Side-chain swaps in a minibinder against a CS domain-containing protein

The starting design is a 92-residue minibinder that lays its β-sheet against the strands of a CS domain-containing protein from Echinostomatoidea. Every structure and binding outcome here is computed rather than measured.

Target: MAQSKEATVPNYGILEPSSDTVILNLSIRGVKPAPKLTFFKNSSEAANGDILIDFKEKEFRFEFIGRNELANKRYRLRLCDLPGDLNTGRCKYKVIKDSVLIVLKKKDSSRAWLSDISSLDPVDDD

Starting design: DDDFDDFDSRFYLKPGKFPGNYNLASESEKLFVSVMFEEDDDGKEYYMIWAFLYPDDMIEVLLSEEKERDSVKEILKYAKELLEELVEEYGL

Modelled complex:
């Protein structure tokens, strides 16, 4: 029997540190990066949860399903109608203490996205 | 509060997505302090604070911490002082 656990939208902030990059800082209290041996790869796995992420041309989906001390936590974020196309092969995420950073790479770096993304509302998948 | 002029020209406030969420950036835009207002399951308010370094298209996390503060102005003053210390340490 499938268990319905209500996912919540995480609190997040938006940084635009360069012309081709937007970073969403998703607050996921208690998340920890899994140990990694290589420093030239982003830590893509959490020690205490599972992350599903999908980057498409003008949208992305993120889901976090907590394990262990975070077993009662489930987060979902979907943003649609991004202001331009993503360079999906360069998009990634990184787990840090208390956060998942989503790194969006733009296909076209000629315009800033910060104000447009700040006005987007997360979309419900249901 | 989202709109105030407490920061000097070496630092500037970039708004976050939600009320009480802020990013402070150094003038070089390679050091950031992010502040998020949070509430735990018991309704207790706290702030999460991160510091980031982004010098060469790579993001590095310098710290993350929880802080209990009475007001947004106090937490942003703390965040500004933290950013000032990091700018001095890293020269960014």
């Amino acid at each position: 029997m499938a268990q319905s656990k209500e996912a919540t939208v995480p609190n997040y902030g938006i940084l635009e540190p360069s012309s081709d990059t937007v970073i969403l800082n998703l607050s996921i209290r208690g998340v920890k990066p899994a140990p990694k041996l290589t420093f030239f790869k982003n830590s893509s796995e959490a020690a205490n949860g599972d992350i599903l992420i999908d980057f498409k041309e003008k949208e992305f989906r993120f889901e976090f399903i907590g394990r262990n001390e975070l077993a009662n936590k489930r987060y979902r974020l979907r943003l649609c109608d991004l202001p331009g196309d993503l360079n999906t092969g360069r998009c990634k995420y990184k787990v840090i203490k208390d956060s998942v950073l989503i790194v969006l790479k733009k296909k076209d770096s000629s315009r800033a996205w910060l104000s447009d993304i700040s006005s987007l509302d997360p979309v419900d998948d249901d | 509060d989202d709109d105030f002029d407490d920061f000097d020209s070496r630092f500037y406030l970039k708004p976050g997505k939600f009320p009480g969420n802020y990013n402070l950036a150094s003038e070089s835009e390679k050091l950031f302090v992010s502040v998020m207002f949070e509430e735990d399951d018991d309704g207790k308010e706290y702030y999460m604070i991160w510091a980031f370094l982004y010098p060469d298209d790579m993001i590095e996390v310098l710290l993350s911490e929880e802080k209990e503060r009475d007001s947004v102005k106090e937490i942003l003053k703390y965040a500004k002082e933290l950013l000032e210390e990091l700018v001095e340490e890293y020269g960014l």

In the middle of the interface, binder M36, W50 and F52 cover a surface that includes target Y12, N25, S27 and L101. Binder F32 rests on target L15 and P17, and binder F18 on target N11 and Y12. Salt bridges join binder D57 to target R90 and K105, and binder E66 to target R29. Each mutant is made from the best design so far, the incumbent, and compared with it. Swaps always name binder residues.

The first mutant is E29→R + D40→A + E66→H. E29 grazes target P17, D40 grazes target R29, and E66 pairs with that arginine. For these swaps, the model expects binding to hold, so the starting design stays. H66 hydrogen-bonds to target D98, which may offset the lost salt bridge, while the other new side chains remain marginal.

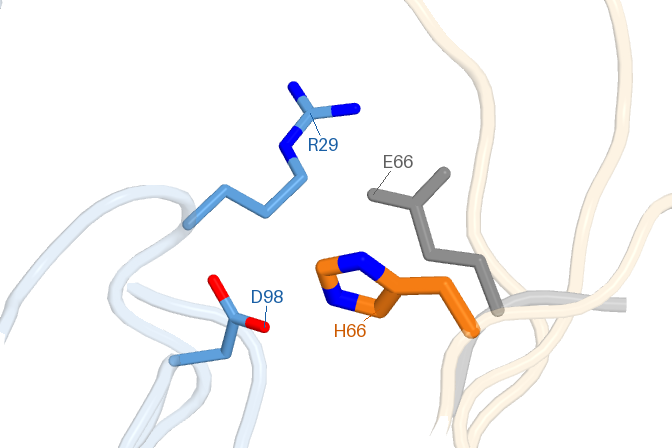
E66→H near target R29 and D98, with the old side chain gray, the new one orange and target residues blue. The close-ups each come from a single predicted structure, whose polar contacts are dashed; some don't hold up in repeat predictions, and the text doesn't count them.

In F18→Q + M36→D + E60→Q, both F18 and M36 start against target N11 and Y12, and E60 just reaches target K94. Of incumbent and mutant, the better predicted binder is the incumbent, by far. The mutant cannot be placed reliably; making the nonpolar cover over target Y12 polar is a plausible cause.

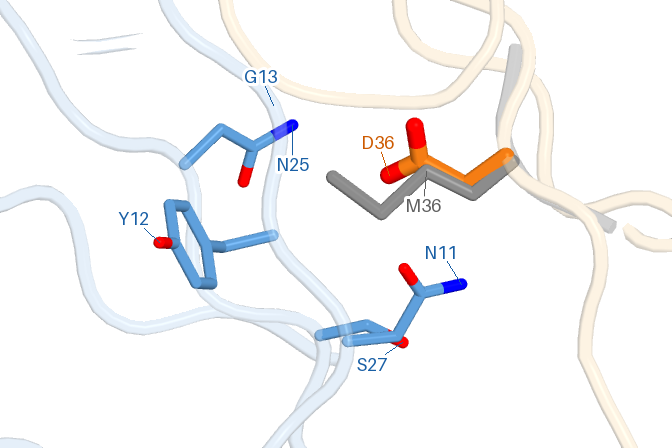
M36→D laid onto the earlier pose, with target N11, Y12, N25 and S27.

F18→Y + F32→W + S64→M enlarges the rings on target Y12 and L15, along with a serine skimming target K97 and D98. Predicted binding after these swaps is much weaker. M64 meets target D98, but Y18 loses target Y12, and W32 keeps target P17 without L15. Both ring sites may fit phenylalanine closely, though their effects are not separated.

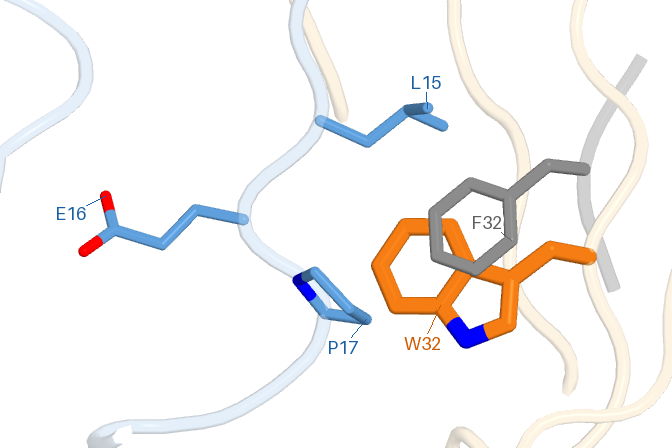
F32→W beside target L15, E16 and P17.

Y12→H changes the binder's own Y12, which has no lasting contact with the target. The mutant behaves in the model as an equivalent binder and is not kept. H12 hydrogen-bonds to target S118, but such a peripheral bond may do little more than replace one to water.

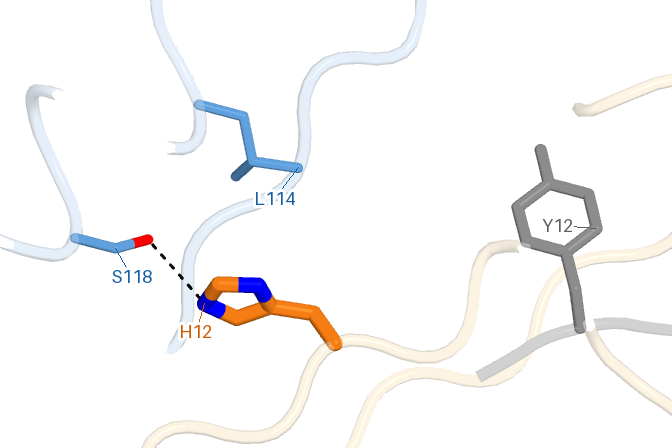
Y12→H near target L114 and S118, with the old binder laid onto the new pose.

M36→Q puts an amide where methionine lies against target N11, Y12 and N25. Here the model expects binding to fall. Q36 retains target Y12 and bonds to the backbone of target G13, but gives up the asparagines. Nonpolar coverage seems worth more at this spot than a hydrogen bond.

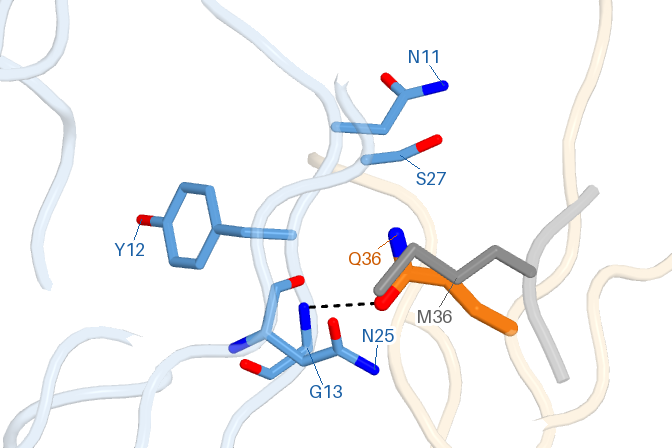
M36→Q among target N11, Y12, G13, N25 and S27.

F32→A removes the ring from target L15 and P17. Between this mutant and the incumbent, the prediction favors the incumbent. Alanine makes no stable contact, and hydrogen bonds from binder Y46 to target R29 and binder Y54 to target T21 also go. The ring probably both covers a hydrophobic patch and steadies the sheet's position.

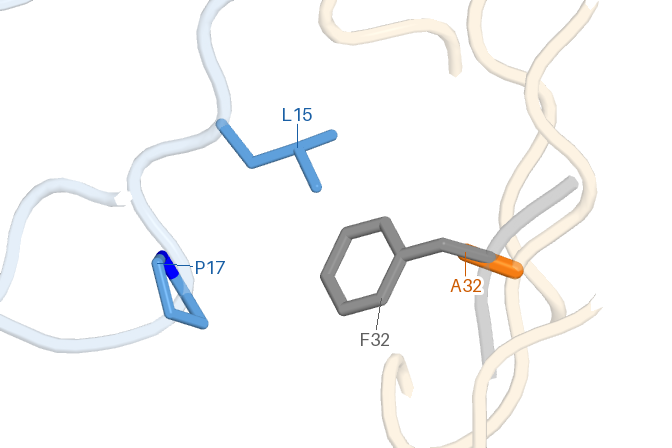
F32→A opposite target L15 and P17.

In K14→E + D40→T + F52→Y, K14 starts clear of the target, D40 brushes target R29, and F52 sits on target I96 and L101. Computed binding afterward is weaker. E14 and T40 gain nothing, while Y52 leaves its partners and only grazes target L15. A hydroxyl is likely unwelcome among these aliphatic side chains, though the other swaps may contribute.

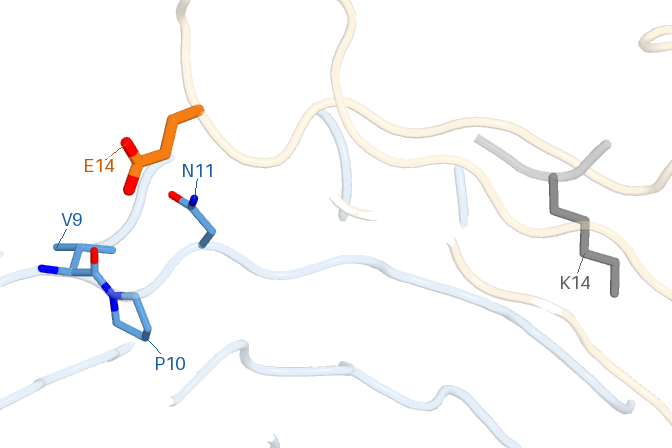
K14→E near target V9, P10 and N11, with the old binder laid onto the new pose.

P15→S + F18→Y + M48→F alters a proline with no steady partner, the ring on target N11 and Y12, and the methionine against target D98. The mutant is modelled as a compromised binder. The new residues make only glancing contacts, and binder D41 loses its salt bridge to target K73. Y18 again lets go of target Y12, which makes it a suspect.

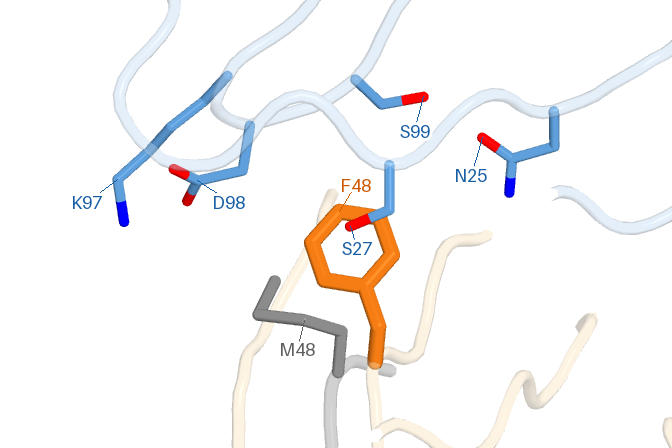
M48→F with target N25, S27, K97, D98 and S99.

V61→G deletes a side chain that leans on target I96. For this swap, the model expects binding to rise, and the mutant becomes the incumbent. Glycine hardly reaches that isoleucine, but the contacts around it shift. Binder D57 gains a backbone hydrogen bond with target K92, binder S64 settles on target D98, and binder I59 trades its backbone bond to target K94 for packing. Contacts with target T21 and I23 are lost, yet a smaller, more flexible residue may let this edge seat better overall.

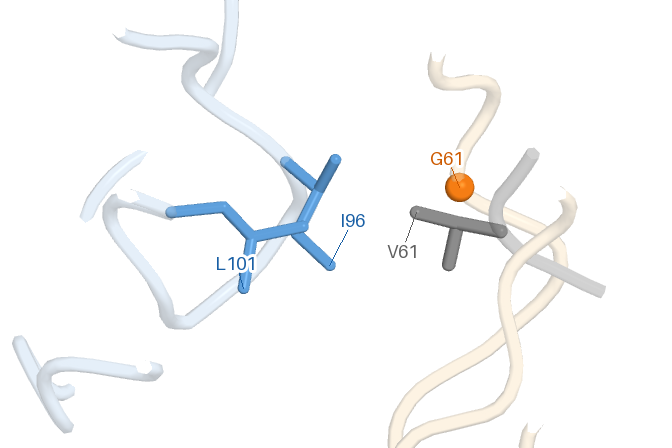
V61→G beside target I96 and L101.

Next is R10→P + M36→F + M48→R. R10 has no regular partner, M36 covers target N11, Y12 and N25, and M48 now touches target R29 and D98. Of the two designs, the better predicted binder is the mutant, which takes over. F36 extends its coverage to target G13 and S27, R48 forms a salt bridge with target D98 despite the nearby positive charge of target R29, and P10 stays out of contact. The broader ring, the charge pair or both could explain the gain.

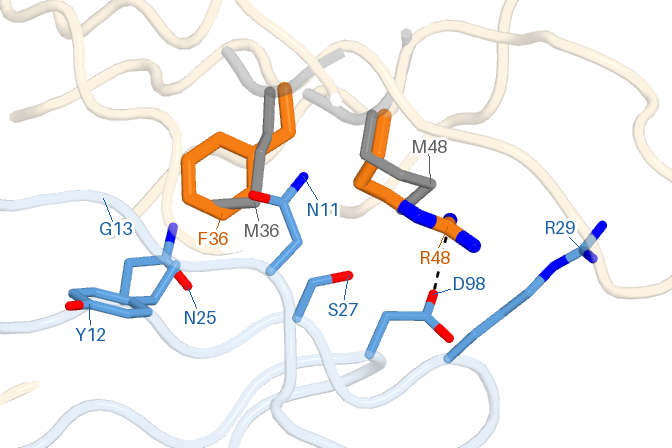
M36→F + M48→R with target Y12, G13, N25, S27, R29 and D98.

In L13→N + W50→I + M58→E, L13 is off the interface and M58 skims target K92, whereas W50 spans target N25, S27, D98 and S99 and bonds to the backbone of target K97 and D98. Predicted binding after the swaps is about the same, and the incumbent stays. I50 touches only lightly, but binder S34 gains a hydrogen bond to target N25 and binder K14 meets target Y12. These may compensate, or the tryptophan may matter less than its contacts suggest.

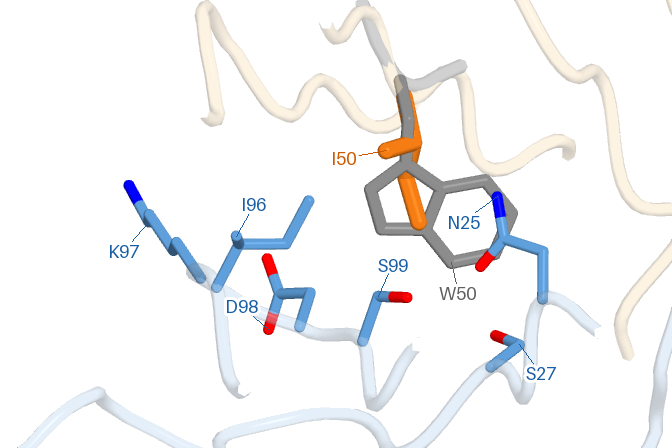
W50→I with target N25, S27 and I96 through S99.

Y46→F takes the hydroxyl off a ring lying against target R29. The mutant behaves computationally as the incumbent's equal and is not carried forward. F46 keeps the same contact, so the ring apparently does the work.

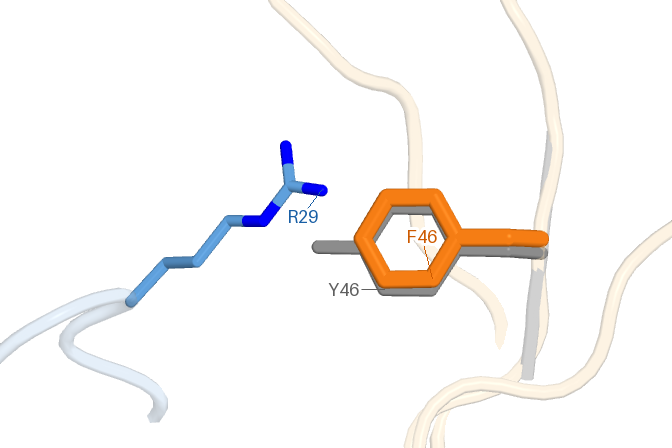
Y46→F against target R29.

F32→P + W50→F + D57→E changes the ring on target L15 and P17, the tryptophan by target D98, and the aspartate paired with target R90 and K105. The model expects binding to fall sharply. No trustworthy pose emerges. Proline is a likely culprit, since it removes the ring and disrupts a strand's hydrogen bonding, but it is not tested alone.

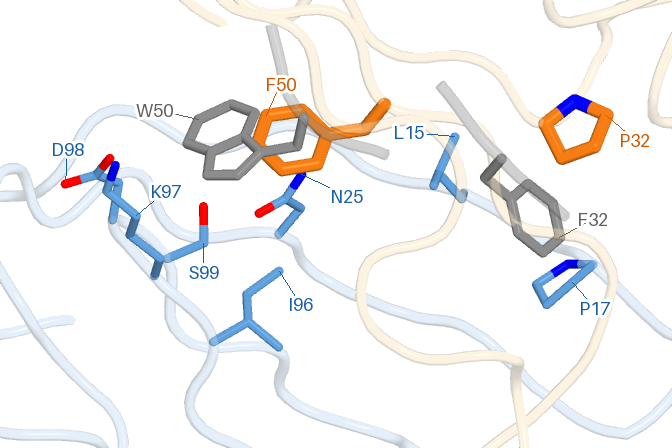
W50→F + F32→P with target L15, P17, N25 and I96 through S99.

D40→Q + R48→Y + W50→L replaces a faint contact with target R29, the salt bridge to target D98, and the tryptophan beside that same loop. The incumbent is predicted to be much the better binder of the two. The mutant's placement is uncertain. Since tryptophan has been lost before without evident cost, the trouble may lie in losing the arginine too, or in how the replacements fit.

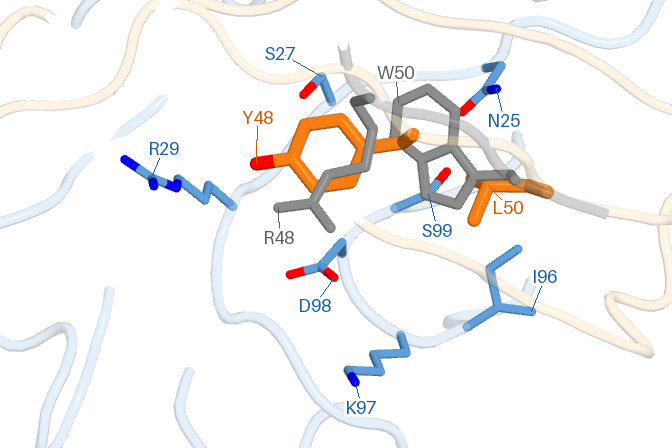
W50→L + R48→Y laid onto the earlier pose, with target N25, S27, R29 and D98.

Y46→W + F52→A + D57→R acts on the ring at target R29, the ring now on target L15 and L101, and the aspartate facing target R90 and K105. Modelled binding afterward is far weaker. With no dependable pose, I can only infer that alanine leaves a hydrophobic gap and that arginine is repelled by the basic patch.

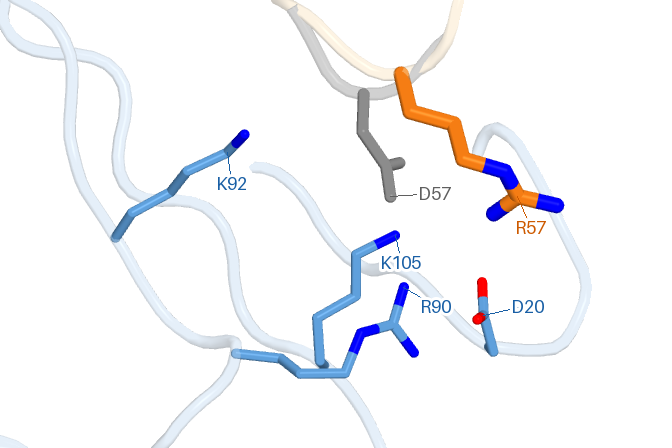
D57→R laid onto the earlier pose, with target D20, R90, K92 and K105.

F11→L + D57→R + I59→Y combines that charge reversal with swaps at F11, which is out of contact, and I59, which rests on target K94 and L101. The mutant is predicted to be a severely compromised binder. Y59 finds target K92, K94 and V103, but R57 holds on to nothing. The lost salt bridges are the likeliest cause, although tyrosine also leaves target L101.

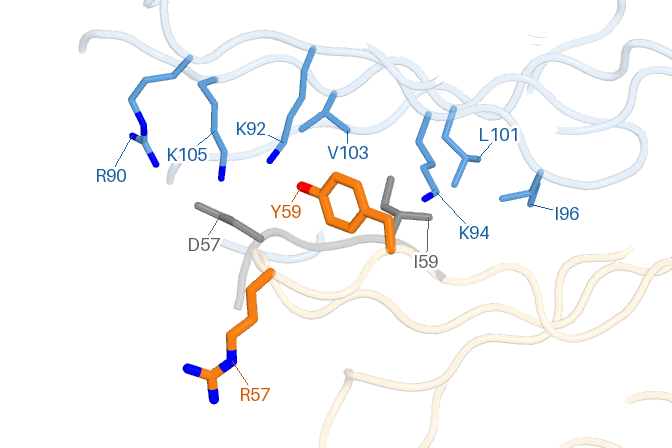
I59→Y + D57→R with target R90, K92, K94, L101, V103 and K105.

In F32→E + E38→D + E66→D, the old residues cover target L15 and P17, hydrogen-bond to target S27, and pair with target R29, respectively. The model expects a steep drop in binding. It settles on no reliable arrangement. A charge on the hydrophobic patch is probably costly, and the shortened acids may fall short of their partners.

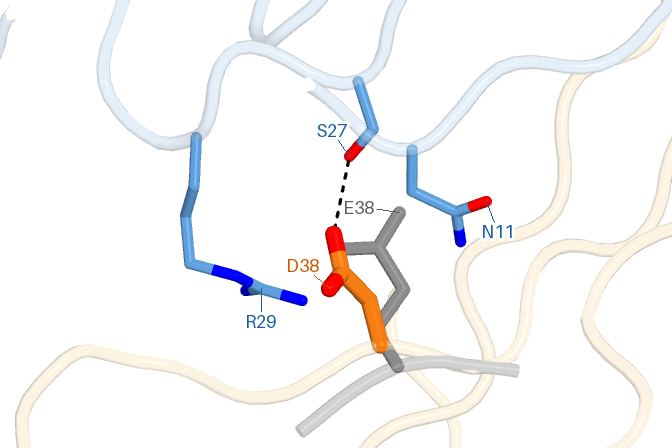
E38→D near target N11, S27 and R29.

S34→Q + E38→M + W50→I changes a serine just within reach of target L15 and N25, the glutamate bonded to target S27, and the tryptophan stretching from target N25 to S99. Of the pair, the better predicted binder is the mutant, the new incumbent. Q34 lies against target L15 and hydrogen-bonds to target N25, M38 covers target N11 and S27, and I50 again touches lightly. Since I50 also appeared in a neutral mutant, Q34 and M38 are the likelier contributors, perhaps using room the tryptophan vacates.

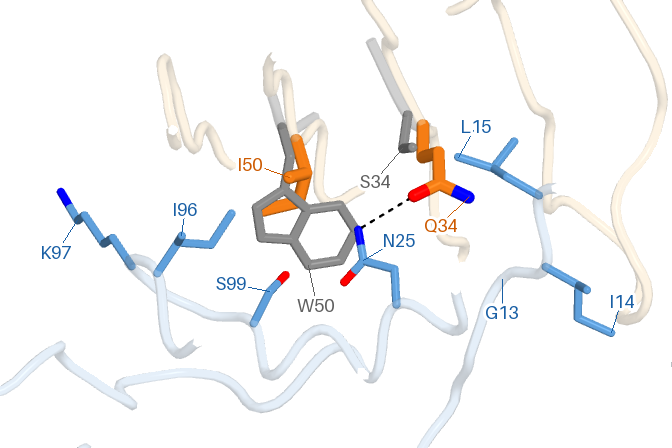
W50→I + S34→Q with target L15, N25, I96, K97 and S99.

That mutant is the best design overall, carrying R10→P + S34→Q + F36 in place of M36 + E38→M + M48→R + W50→I + V61→G. It is predicted to bind far better than the start, with a confidently modelled interface.

Final design: DDDFDDFDSPFYLKPGKFPGNYNLASESEKLFVQVFFMEDDDGKEYYRIIAFLYPDDMIEGLLSEEKERDSVKEILKYAKELLEELVEEYGL

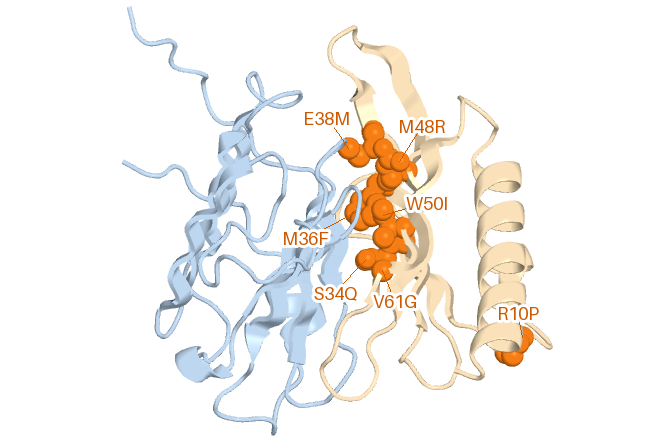
The final complex, with the target pale blue, the binder pale orange and the changed side chains as orange spheres.

The predictions favor a largely nonpolar sheet face against this target. On the binder, that means phenylalanine at 32 for target L15 and P17, at 52 for target L15 and L101, and at 18 and 36 around target Y12. Single swaps support the need for nonpolar bulk at 32 and 36; the case for 18 and 52 rests on combinations. Binder Q34 and M38, also introduced together, fill in over target N25 and S27. Around this face, the favored designs match charges: binder D57 with target K105 and its basic neighbors, and binder R48 with target D98. Glycine is preferred to valine at binder position 61, while 50 can take isoleucine and 46 needs no hydroxyl.

The predictions argue against shrinking or charging binder position 32, putting proline there, making 36 polar, or placing a positive charge at 57. More tentatively, they disfavor tyrosine at 18 or 52 and tryptophan at 32, where plain phenylalanine appears to fit best.